Mutating a minibinder against a DUF952 domain-containing protein

The target is a DUF952 domain-containing protein from Alphaproteobacteria, possibly a single domain of it, with this sequence: MMQGPVIHKILPQDVHDQMSNRGEFVGWRDDLDDGFIHCSTTPQLAGTLAKHFEGFDRLVLLSFDAAILPGVTWETSRNNMQFPHIYGPLDLTKAFSTQLLIRGDDGQFAMPEDLA

Its binding site spans helices, strands and loops, and mixes nonpolar side chains with charged ones. The binder, a 93-residue minibinder, starts as: RRRRRRRRRREDEEERRRRRRRRRRRREGRLRSLESYVRQARRRPENGDDSEFFFGIFYRRINFSGPKFADLPEELREELREFLEAFAERARQ

Structure prediction before any mutation:
Amino acid sequence: MMQGPVIHKILPQDVHDQMSNRGEFVGWRDDLDDGFIHCSTTPQLAGTLAKHFEGFDRLVLLSFDAAILPGVTWETSRNNMQFPHIYGPLDLTKAFSTQLLIRGDDGQFAMPEDLA
Amino acid sequence: RRRRRRRRRREDEEERRRRRRRRRRRREGRLRSLESYVRQARRRPENGDDSEFFFGIFYRRINFSGPKFADLPEELREELREFLEAFAERARQ
Repeated sequence: MMQGPVIHKILPQDVHDQMSNRGEFVGWRDDLDDGFIHCSTTPQLAGTLAKHFEGFDRLVLLSFDAAILPGVTWETSRNNMQFPHIYGPLDLTKAFSTQLLIRGDDGQFAMPEDLA
Repeated sequence: RRRRRRRRRREDEEERRRRRRRRRRRREGRLRSLESYVRQARRRPENGDDSEFFFGIFYRRINFSGPKFADLPEELREELREFLEAFAERARQ
């Protein structure tokens, strides 16, 4: 049974496939510049997708129980909201859910119904 | 009046300490990530495609001369420079 808050990492499919089969995921894109892996809570997903993934039509959504991940730190970021940041590697095999996000005809990603 | 100034100075100083700790943590994170991916890329040289994937992801995003990487250890800087130069040379030929 899941014990902590749910947090998510969004990756392009090629990044996910390479890192799931080959090695330790320690970040991509802005994570590398910032020194921690950016994650989002479920309510934060729409904002993250809109701000950082405009050029993508297909993405992988990895969902985790934050309580079982080492290095999760909650820090104030945009809009004075607390965002989950992971200082250290993220074991992608610990995701309890791995789902494909597809941008719909309205330009919005369809959220899987079981994310609530 | 002097109490209000002293209290404000303590709050400012505590905030500066928090910012310094945050900066240190993030610098350490950047170095860890870079070291990990460089090590991973060197472990898998036989395909070449894996190296291009890793450095394609990192090369465009990391400014090694910028302030975020000013404290990069010299040994790691040298290894990274050599690796990136070899990658850039391969791309030109």

Nothing here is measured in a laboratory: structures and outcomes alike come from computer prediction. Each mutant is made from, and compared with, the current lead, meaning the best design so far.

Binder Arg25, in the first helix, forms a salt bridge with target Glu75 and lies against target Tyr87. Does the Arg25Tyr mutant hold on to the target more tightly? Seemingly not; its predicted grip loosens greatly, and it is dropped. No reliable bound arrangement emerges, plausibly because a neutral ring cannot replace the charge pairing.

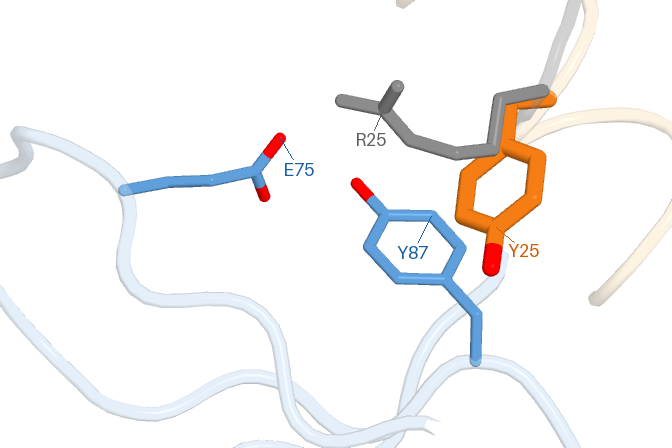
Arg25Tyr is overlaid on the earlier design's pose, with the old side chain gray, the new one orange, and target Glu75 and Tyr87 blue. Throughout, dashed lines are the polar contacts of just the one model drawn; the discussion ignores those that don't recur across predictions.

Further along that helix, binder Arg30 rests against target Asp33 and Gly35. Would you keep the Arg30His mutant or drop it? Drop it; predicted binding suffers badly. The binder's placement becomes uncertain. Histidine is shorter and mostly uncharged, so it probably suits this acidic stretch less well than arginine.

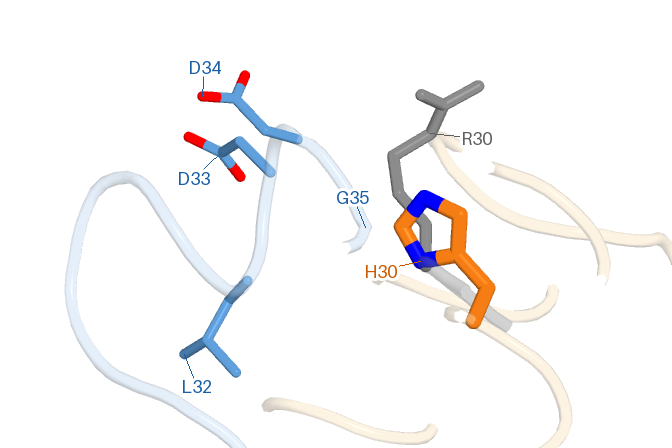
Arg30His is shown with target Leu32, Asp33, Asp34 and Gly35.

Binder Tyr37, also in the first helix, contacts target Met19, Val26, Gly27 and Leu32, and hydrogen-bonds to the backbone of Val26 and Gly27. Weaker or stronger: the binder with Tyr37Arg? Much weaker, by prediction, so tyrosine stays. The new contacts cannot be trusted, but placing a charge against a largely nonpolar patch is likely to be costly.

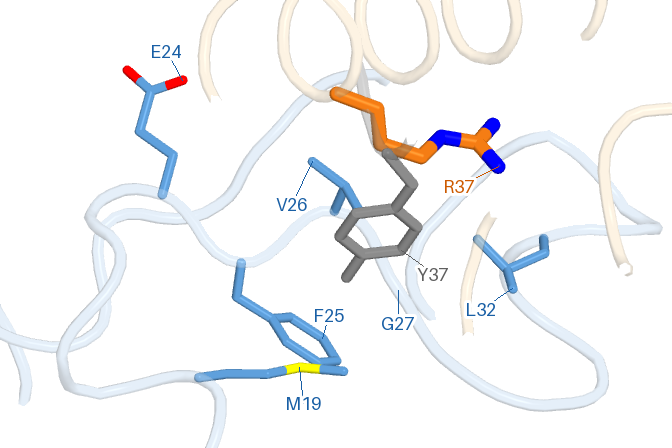
Tyr37Arg appears among target residues including Met19, Val26, Gly27 and Leu32.

In the second helix, binder Ile57 only grazes target Val15 and Leu32. What's the binding verdict on Ile57Trp? Unfavorable: far weaker predicted binding, and the mutant is discarded. It has no dependable position on the target. Perhaps the bulky indole does not fit, since a light contact need not mean spare room.

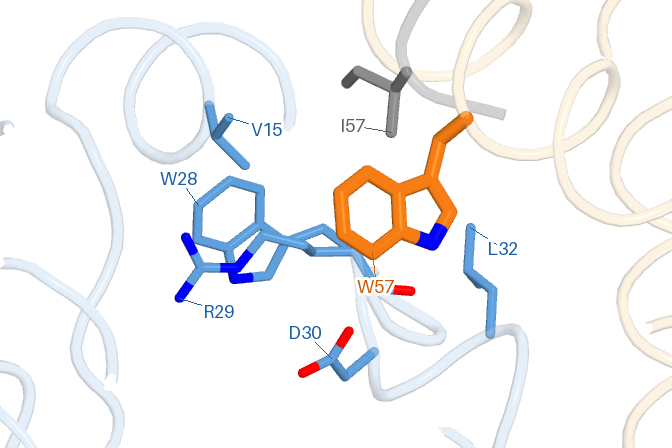
Ile57Trp is overlaid on the earlier pose beside target Val15, Trp28, Arg29, Asp30 and Leu32.

Arg25Asp reverses the charge of the binder residue that pairs with target Glu75 and leans on target Tyr87. Does this mutant hold on more tightly? Seemingly not; its modelled grip loosens, and arginine stays. The complex is too uncertain to inspect, though aspartate would presumably forfeit the salt bridge and face another acid.

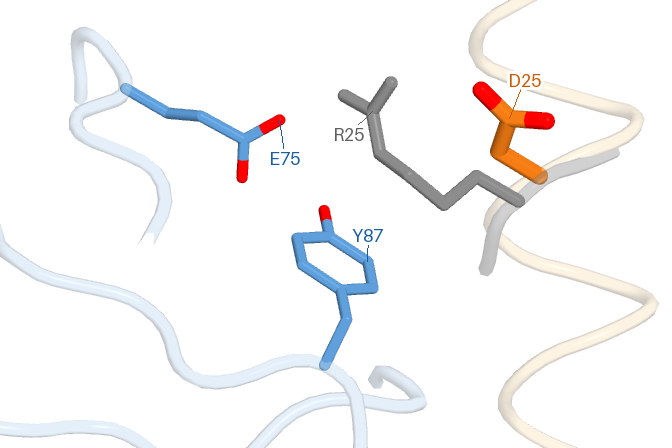
Arg25Asp is overlaid on the earlier pose near target Glu75 and Tyr87.

Arg25His puts a small polar ring in place of that same binder arginine, beside target Glu75 and Tyr87. Would you keep it or drop it? Drop it; computed binding suffers severely, with no convincing placement. Tyrosine, aspartate and histidine all lack arginine's long, positively charged side chain, a likely common cause. Charge does not explain why aspartate does the least harm.

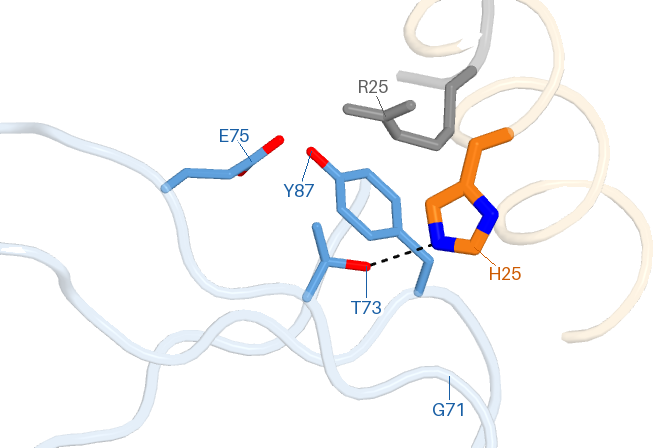
Arg25His is shown with target Gly71, Thr73, Glu75 and Tyr87.

Binder Phe54, in the second helix, sits against target Met19. Weaker or stronger: the binder with Phe54Met? Weaker in the prediction, so phenylalanine remains. Where the methionine would lie is unclear. Both residues are hydrophobic, which suggests that the ring's size or rigid shape matters too.

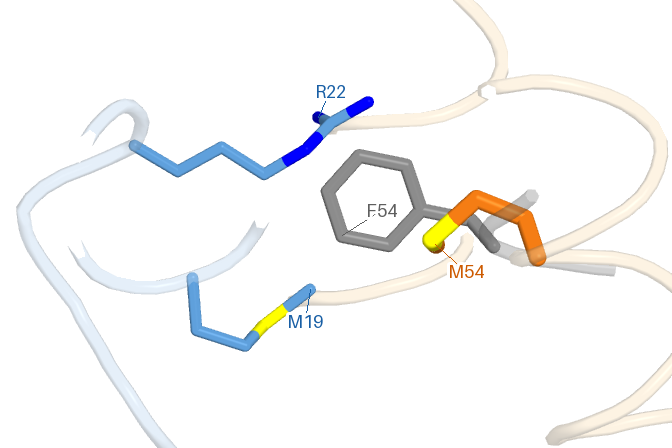
Phe54Met appears beside target Met19 and Arg22.

Binder Arg44, late in the first helix, touches target Arg22 and hydrogen-bonds to its backbone, bringing the two positive charges close. What's the binding verdict on Arg44Leu? Indifferent: no real change is predicted, and the current lead stands. Leucine only brushes target Arg22. Relief from repulsion may roughly offset the lost hydrogen bond and packing.

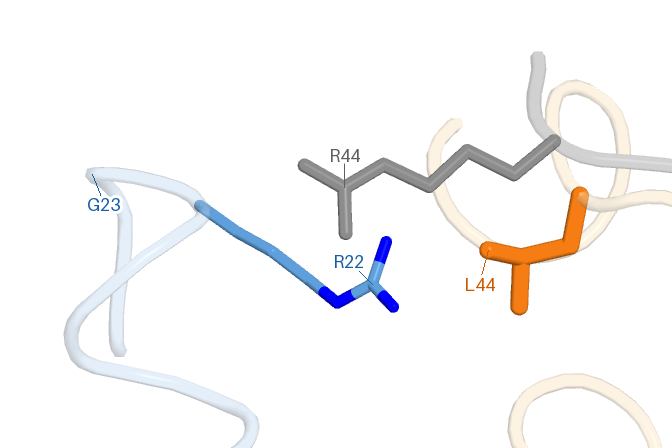
Arg44Leu is shown with target Arg22 and Gly23.

One helical turn earlier, binder Gln40 hydrogen-bonds to the backbone of target Glu24. Does the Gln40Leu mutant hold on more tightly? Seemingly not; its predicted grip loosens, and it is set aside. Its binding geometry is unresolved, but a leucine side chain cannot form that hydrogen bond, which probably accounts for the loss.

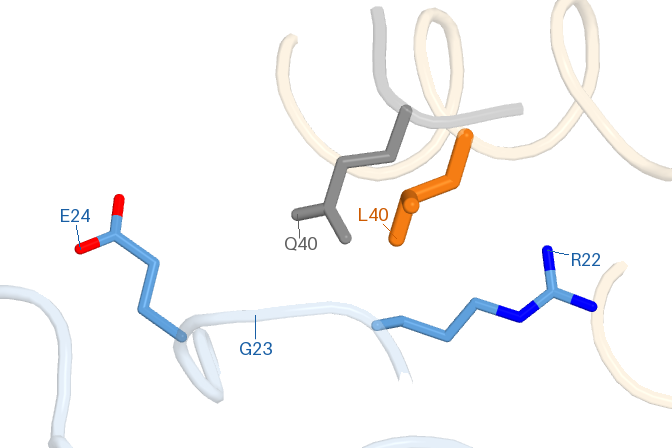
Gln40Leu appears with target Arg22, Gly23 and Glu24.

Binder Arg32, in the first helix, makes only glancing contact with target Tyr87 and Gly88. Would you keep the Arg32Met mutant or drop it? Drop it; predicted binding suffers greatly, and the binder has no well-defined seat. Such slight contacts do not explain so large an effect.

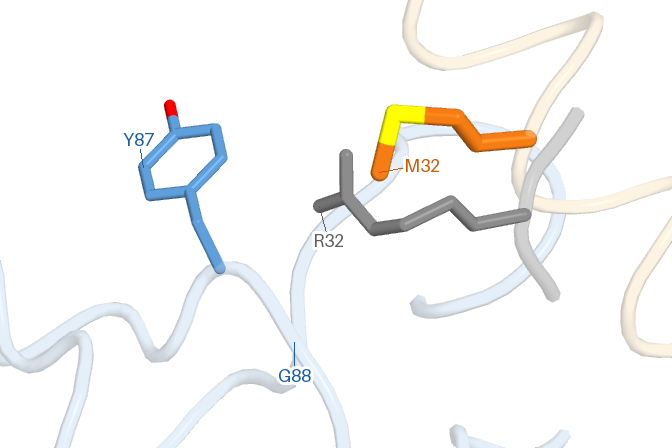
Arg32Met is overlaid on the earlier pose next to target Tyr87 and Gly88.

Binder Phe53, in the second helix, lies against target Asp14, Val15 and Gln18. Weaker or stronger: the binder with Phe53Tyr? Weaker, as modelled, so it is not kept. No trustworthy contacts emerge. Tyrosine adds only a hydroxyl, which may crowd this spot or be costly to shield from water.

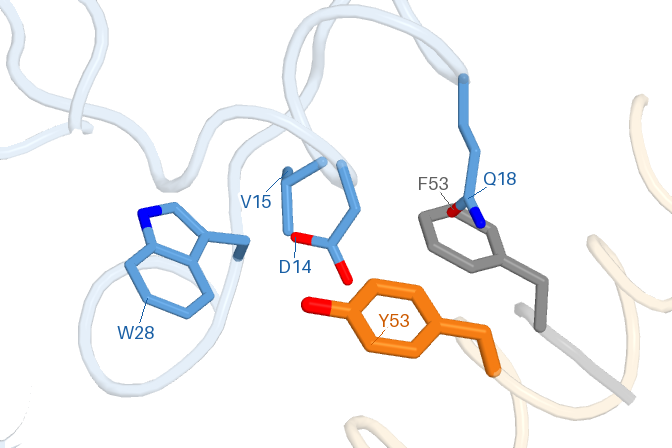
Phe53Tyr is shown with target Asp14, Val15, Gln18 and Trp28.

Arg44Ala trims to a methyl group the binder side chain that touches target Arg22 and bonds to its backbone. What's the binding verdict? Favorable: stronger predicted binding, and this mutant becomes the current lead. Alanine makes no lasting target contact. Removing the repulsion probably helps, but leucine removes it too without a gain, so alanine's small size or its preference for helices may also count.

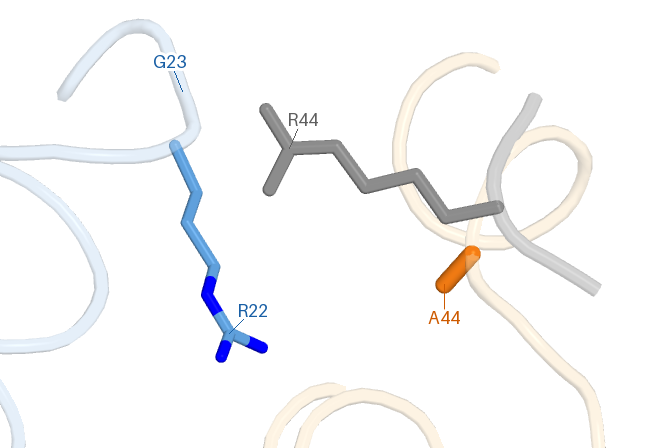
Arg44Ala is shown with target Arg22 and Gly23.

In the current lead, now carrying Ala44, binder Arg30 still rests on target Asp33 and Gly35. Does the Arg30Met mutant hold on more tightly? Seemingly not; its computed grip loosens sharply, and it is dropped. It cannot be placed with confidence. Methionine keeps much of arginine's length, so the charged tip seems to be what this acidic region favors.

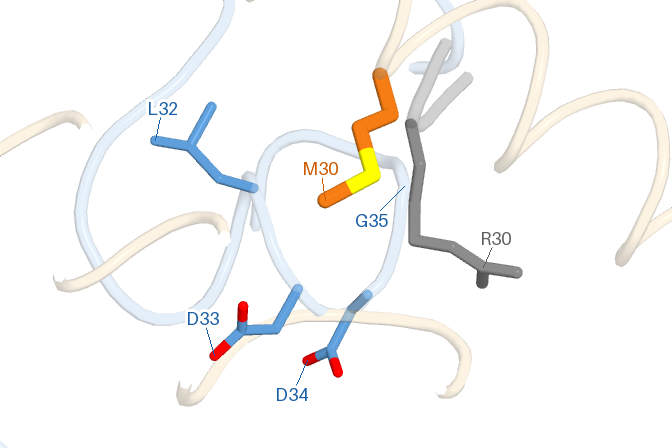
Arg30Met is overlaid on the earlier pose with target Leu32, Asp33, Asp34 and Gly35.

Arg30His again replaces the binder arginine beside target Asp33 and Gly35, this time with binder Ala44 present. Would you keep it or drop it? Drop it; predicted binding again suffers badly, with no reliable complex. The gain at binder position 44 apparently cannot make up for losing this arginine.

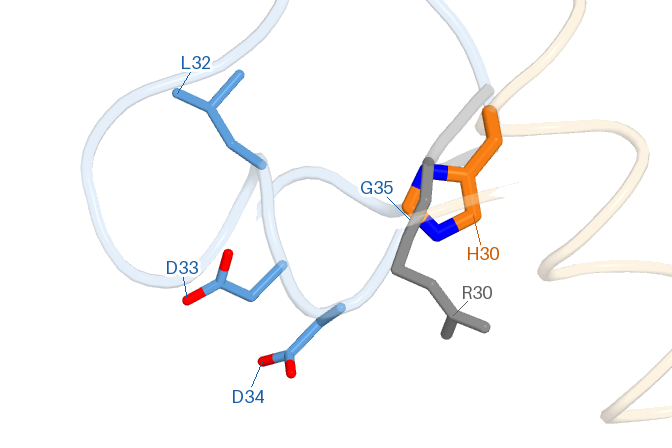
Arg30His appears beside target Leu32, Asp33, Asp34 and Gly35.

Binder Tyr37 still touches target Met19, Val26, Gly27 and Leu32, with hydrogen bonds to the target backbone. Weaker or stronger: the binder with Tyr37Leu? Neither; predicted binding is about the same, and the current lead keeps tyrosine. Leucine retains contact with target Val26 and Leu32 without those hydrogen bonds. Nonpolar packing may therefore be this position's main job, which also fits the loss with arginine.

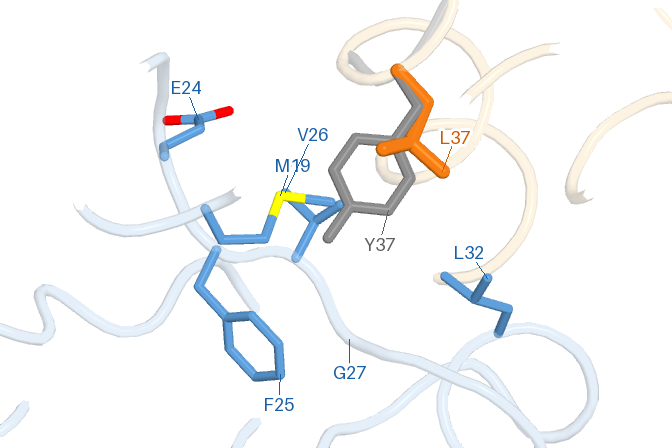
Tyr37Leu is shown among target residues including Met19, Val26, Gly27 and Leu32.

Tyr37Gly removes the whole binder side chain from that patch around target Val26 and Leu32. What's the binding verdict? Unfavorable: much weaker predicted binding, so tyrosine stays. The binder finds no clear position. Glycine probably leaves bare the surface that tyrosine and leucine cover, and its flexibility may also unsettle the helix.

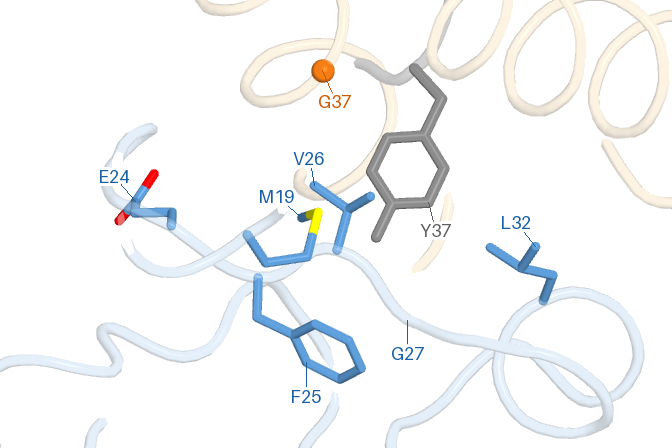
Tyr37Gly appears with target Met19, Glu24, Phe25, Val26, Gly27 and Leu32.

In the current lead, binder Phe53 contacts target Val15, Gln18 and Met19. Does the Phe53Gly mutant hold on more tightly? Seemingly not; its predicted grip loosens greatly, and it is discarded. Glycine just skims target Gln18. Binder Asp50 loses its salt bridge with target Arg22, while the binder's own Arg22 gains one with target Glu75. Lost packing and a floppier second helix are plausible causes of the decline.

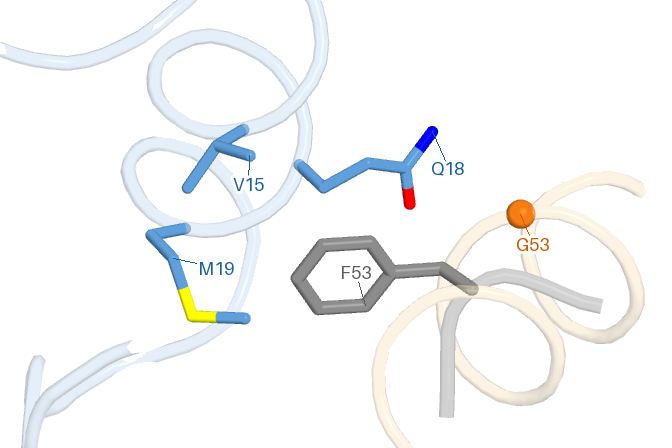
Phe53Gly is shown with target Val15, Gln18 and Met19.

Binder Phe54, which touches target Met19 in the starting design, has no consistent target contact in the current lead. Would you keep the Phe54Glu mutant or drop it? Drop it; modelled binding suffers severely, and the bound arrangement is uncertain. Direct contacts do not explain this. The ring may support the binder's own fold in a way that neither glutamate nor methionine matches.

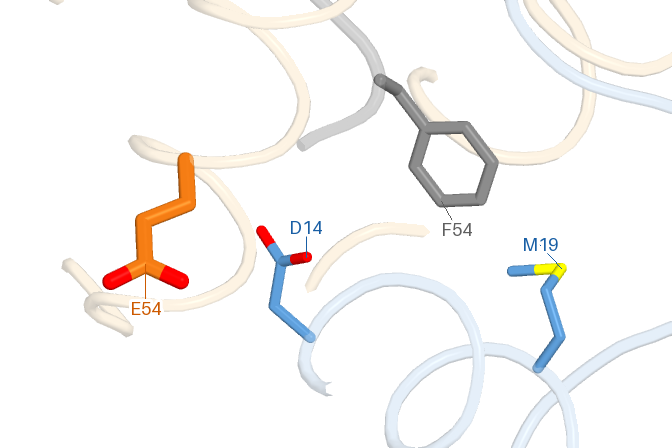
Phe54Glu is overlaid on the earlier pose near target Asp14 and Met19.

Phe53Val puts a small branched side chain in place of the binder ring that meets target Val15, Gln18 and Met19. Weaker or stronger? Much stronger, by prediction, and this mutant becomes the current lead. Valine itself keeps no regular target contact. Instead, binder Asn47, Phe54 and Ile57 gain contacts with target Arg22, Gln18 and Val15, respectively, while binder Asp50 loses its salt bridge with target Arg22. Valine may let its neighbors settle closer than either aromatic ring allows, while giving the helix support that glycine cannot.

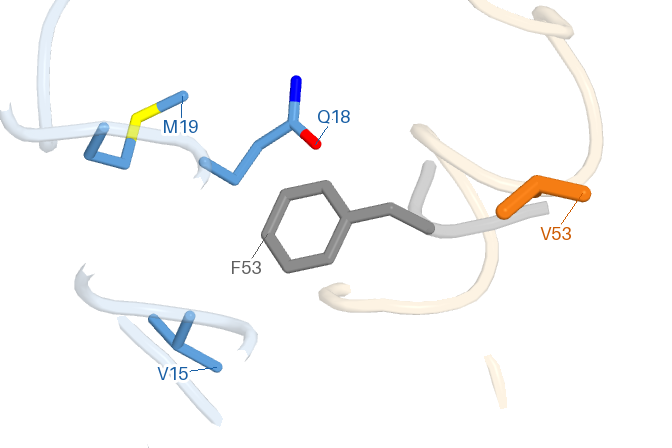
Phe53Val is shown with target Val15, Gln18 and Met19.

The best design overall is Arg44Ala/Phe53Val, which has a confidently modelled interface and is predicted to bind far better than the start. Its sequence is: RRRRRRRRRREDEEERRRRRRRRRRRREGRLRSLESYVRQARRAPENGDDSEVFFGIFYRRINFSGPKFADLPEELREELREFLEAFAERARQ

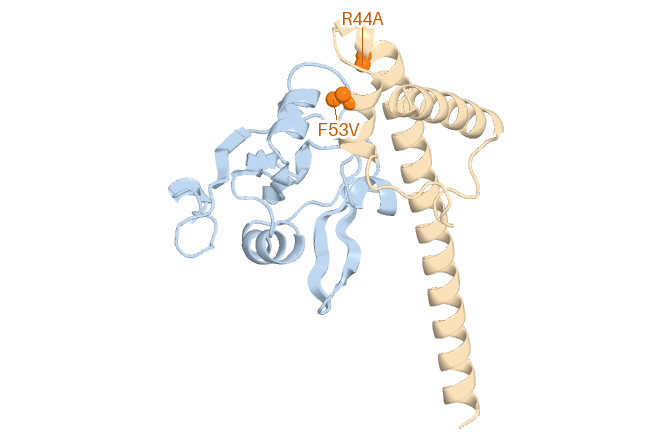
The final complex has the target in pale blue and the binder in pale orange, with the Arg44Ala/Phe53Val side chains as orange spheres.

The predictions favor a binder that meets this target's acidic residues with long, positive side chains. Binder Arg25 pairs with target Glu75, binder Arg30 lies against target Asp33, and neither tolerates any replacement tried. Binder Arg26 also bridges to target Glu75, and binder Lys68 to target Asp33 and Asp34, though neither is tested by mutation. Along the target loop from Glu24 to Gly27, the predictions favor a hydrogen-bonding glutamine at binder position 40 and a sizable uncharged residue, tyrosine or leucine, at position 37. The untested binder Ser33 and Ser36 add hydrogen bonds to that loop.

Against target Val15, Gln18 and Met19, the favored surface is hydrophobic, built from binder Phe54, Ile57 and Phe58, with a compact valine at position 53. Near target Arg22, alanine at binder position 44 does better than arginine or leucine. The predictions argue against glycine at binder positions 37 and 53, arginine at 37, glutamate or methionine at 54, added bulk at 53 or 57, and methionine in place of Arg32. Both retained mutations shrink a side chain and give up its direct contacts, which suggests that this target favors leaving room at those spots for the surrounding residues to fit.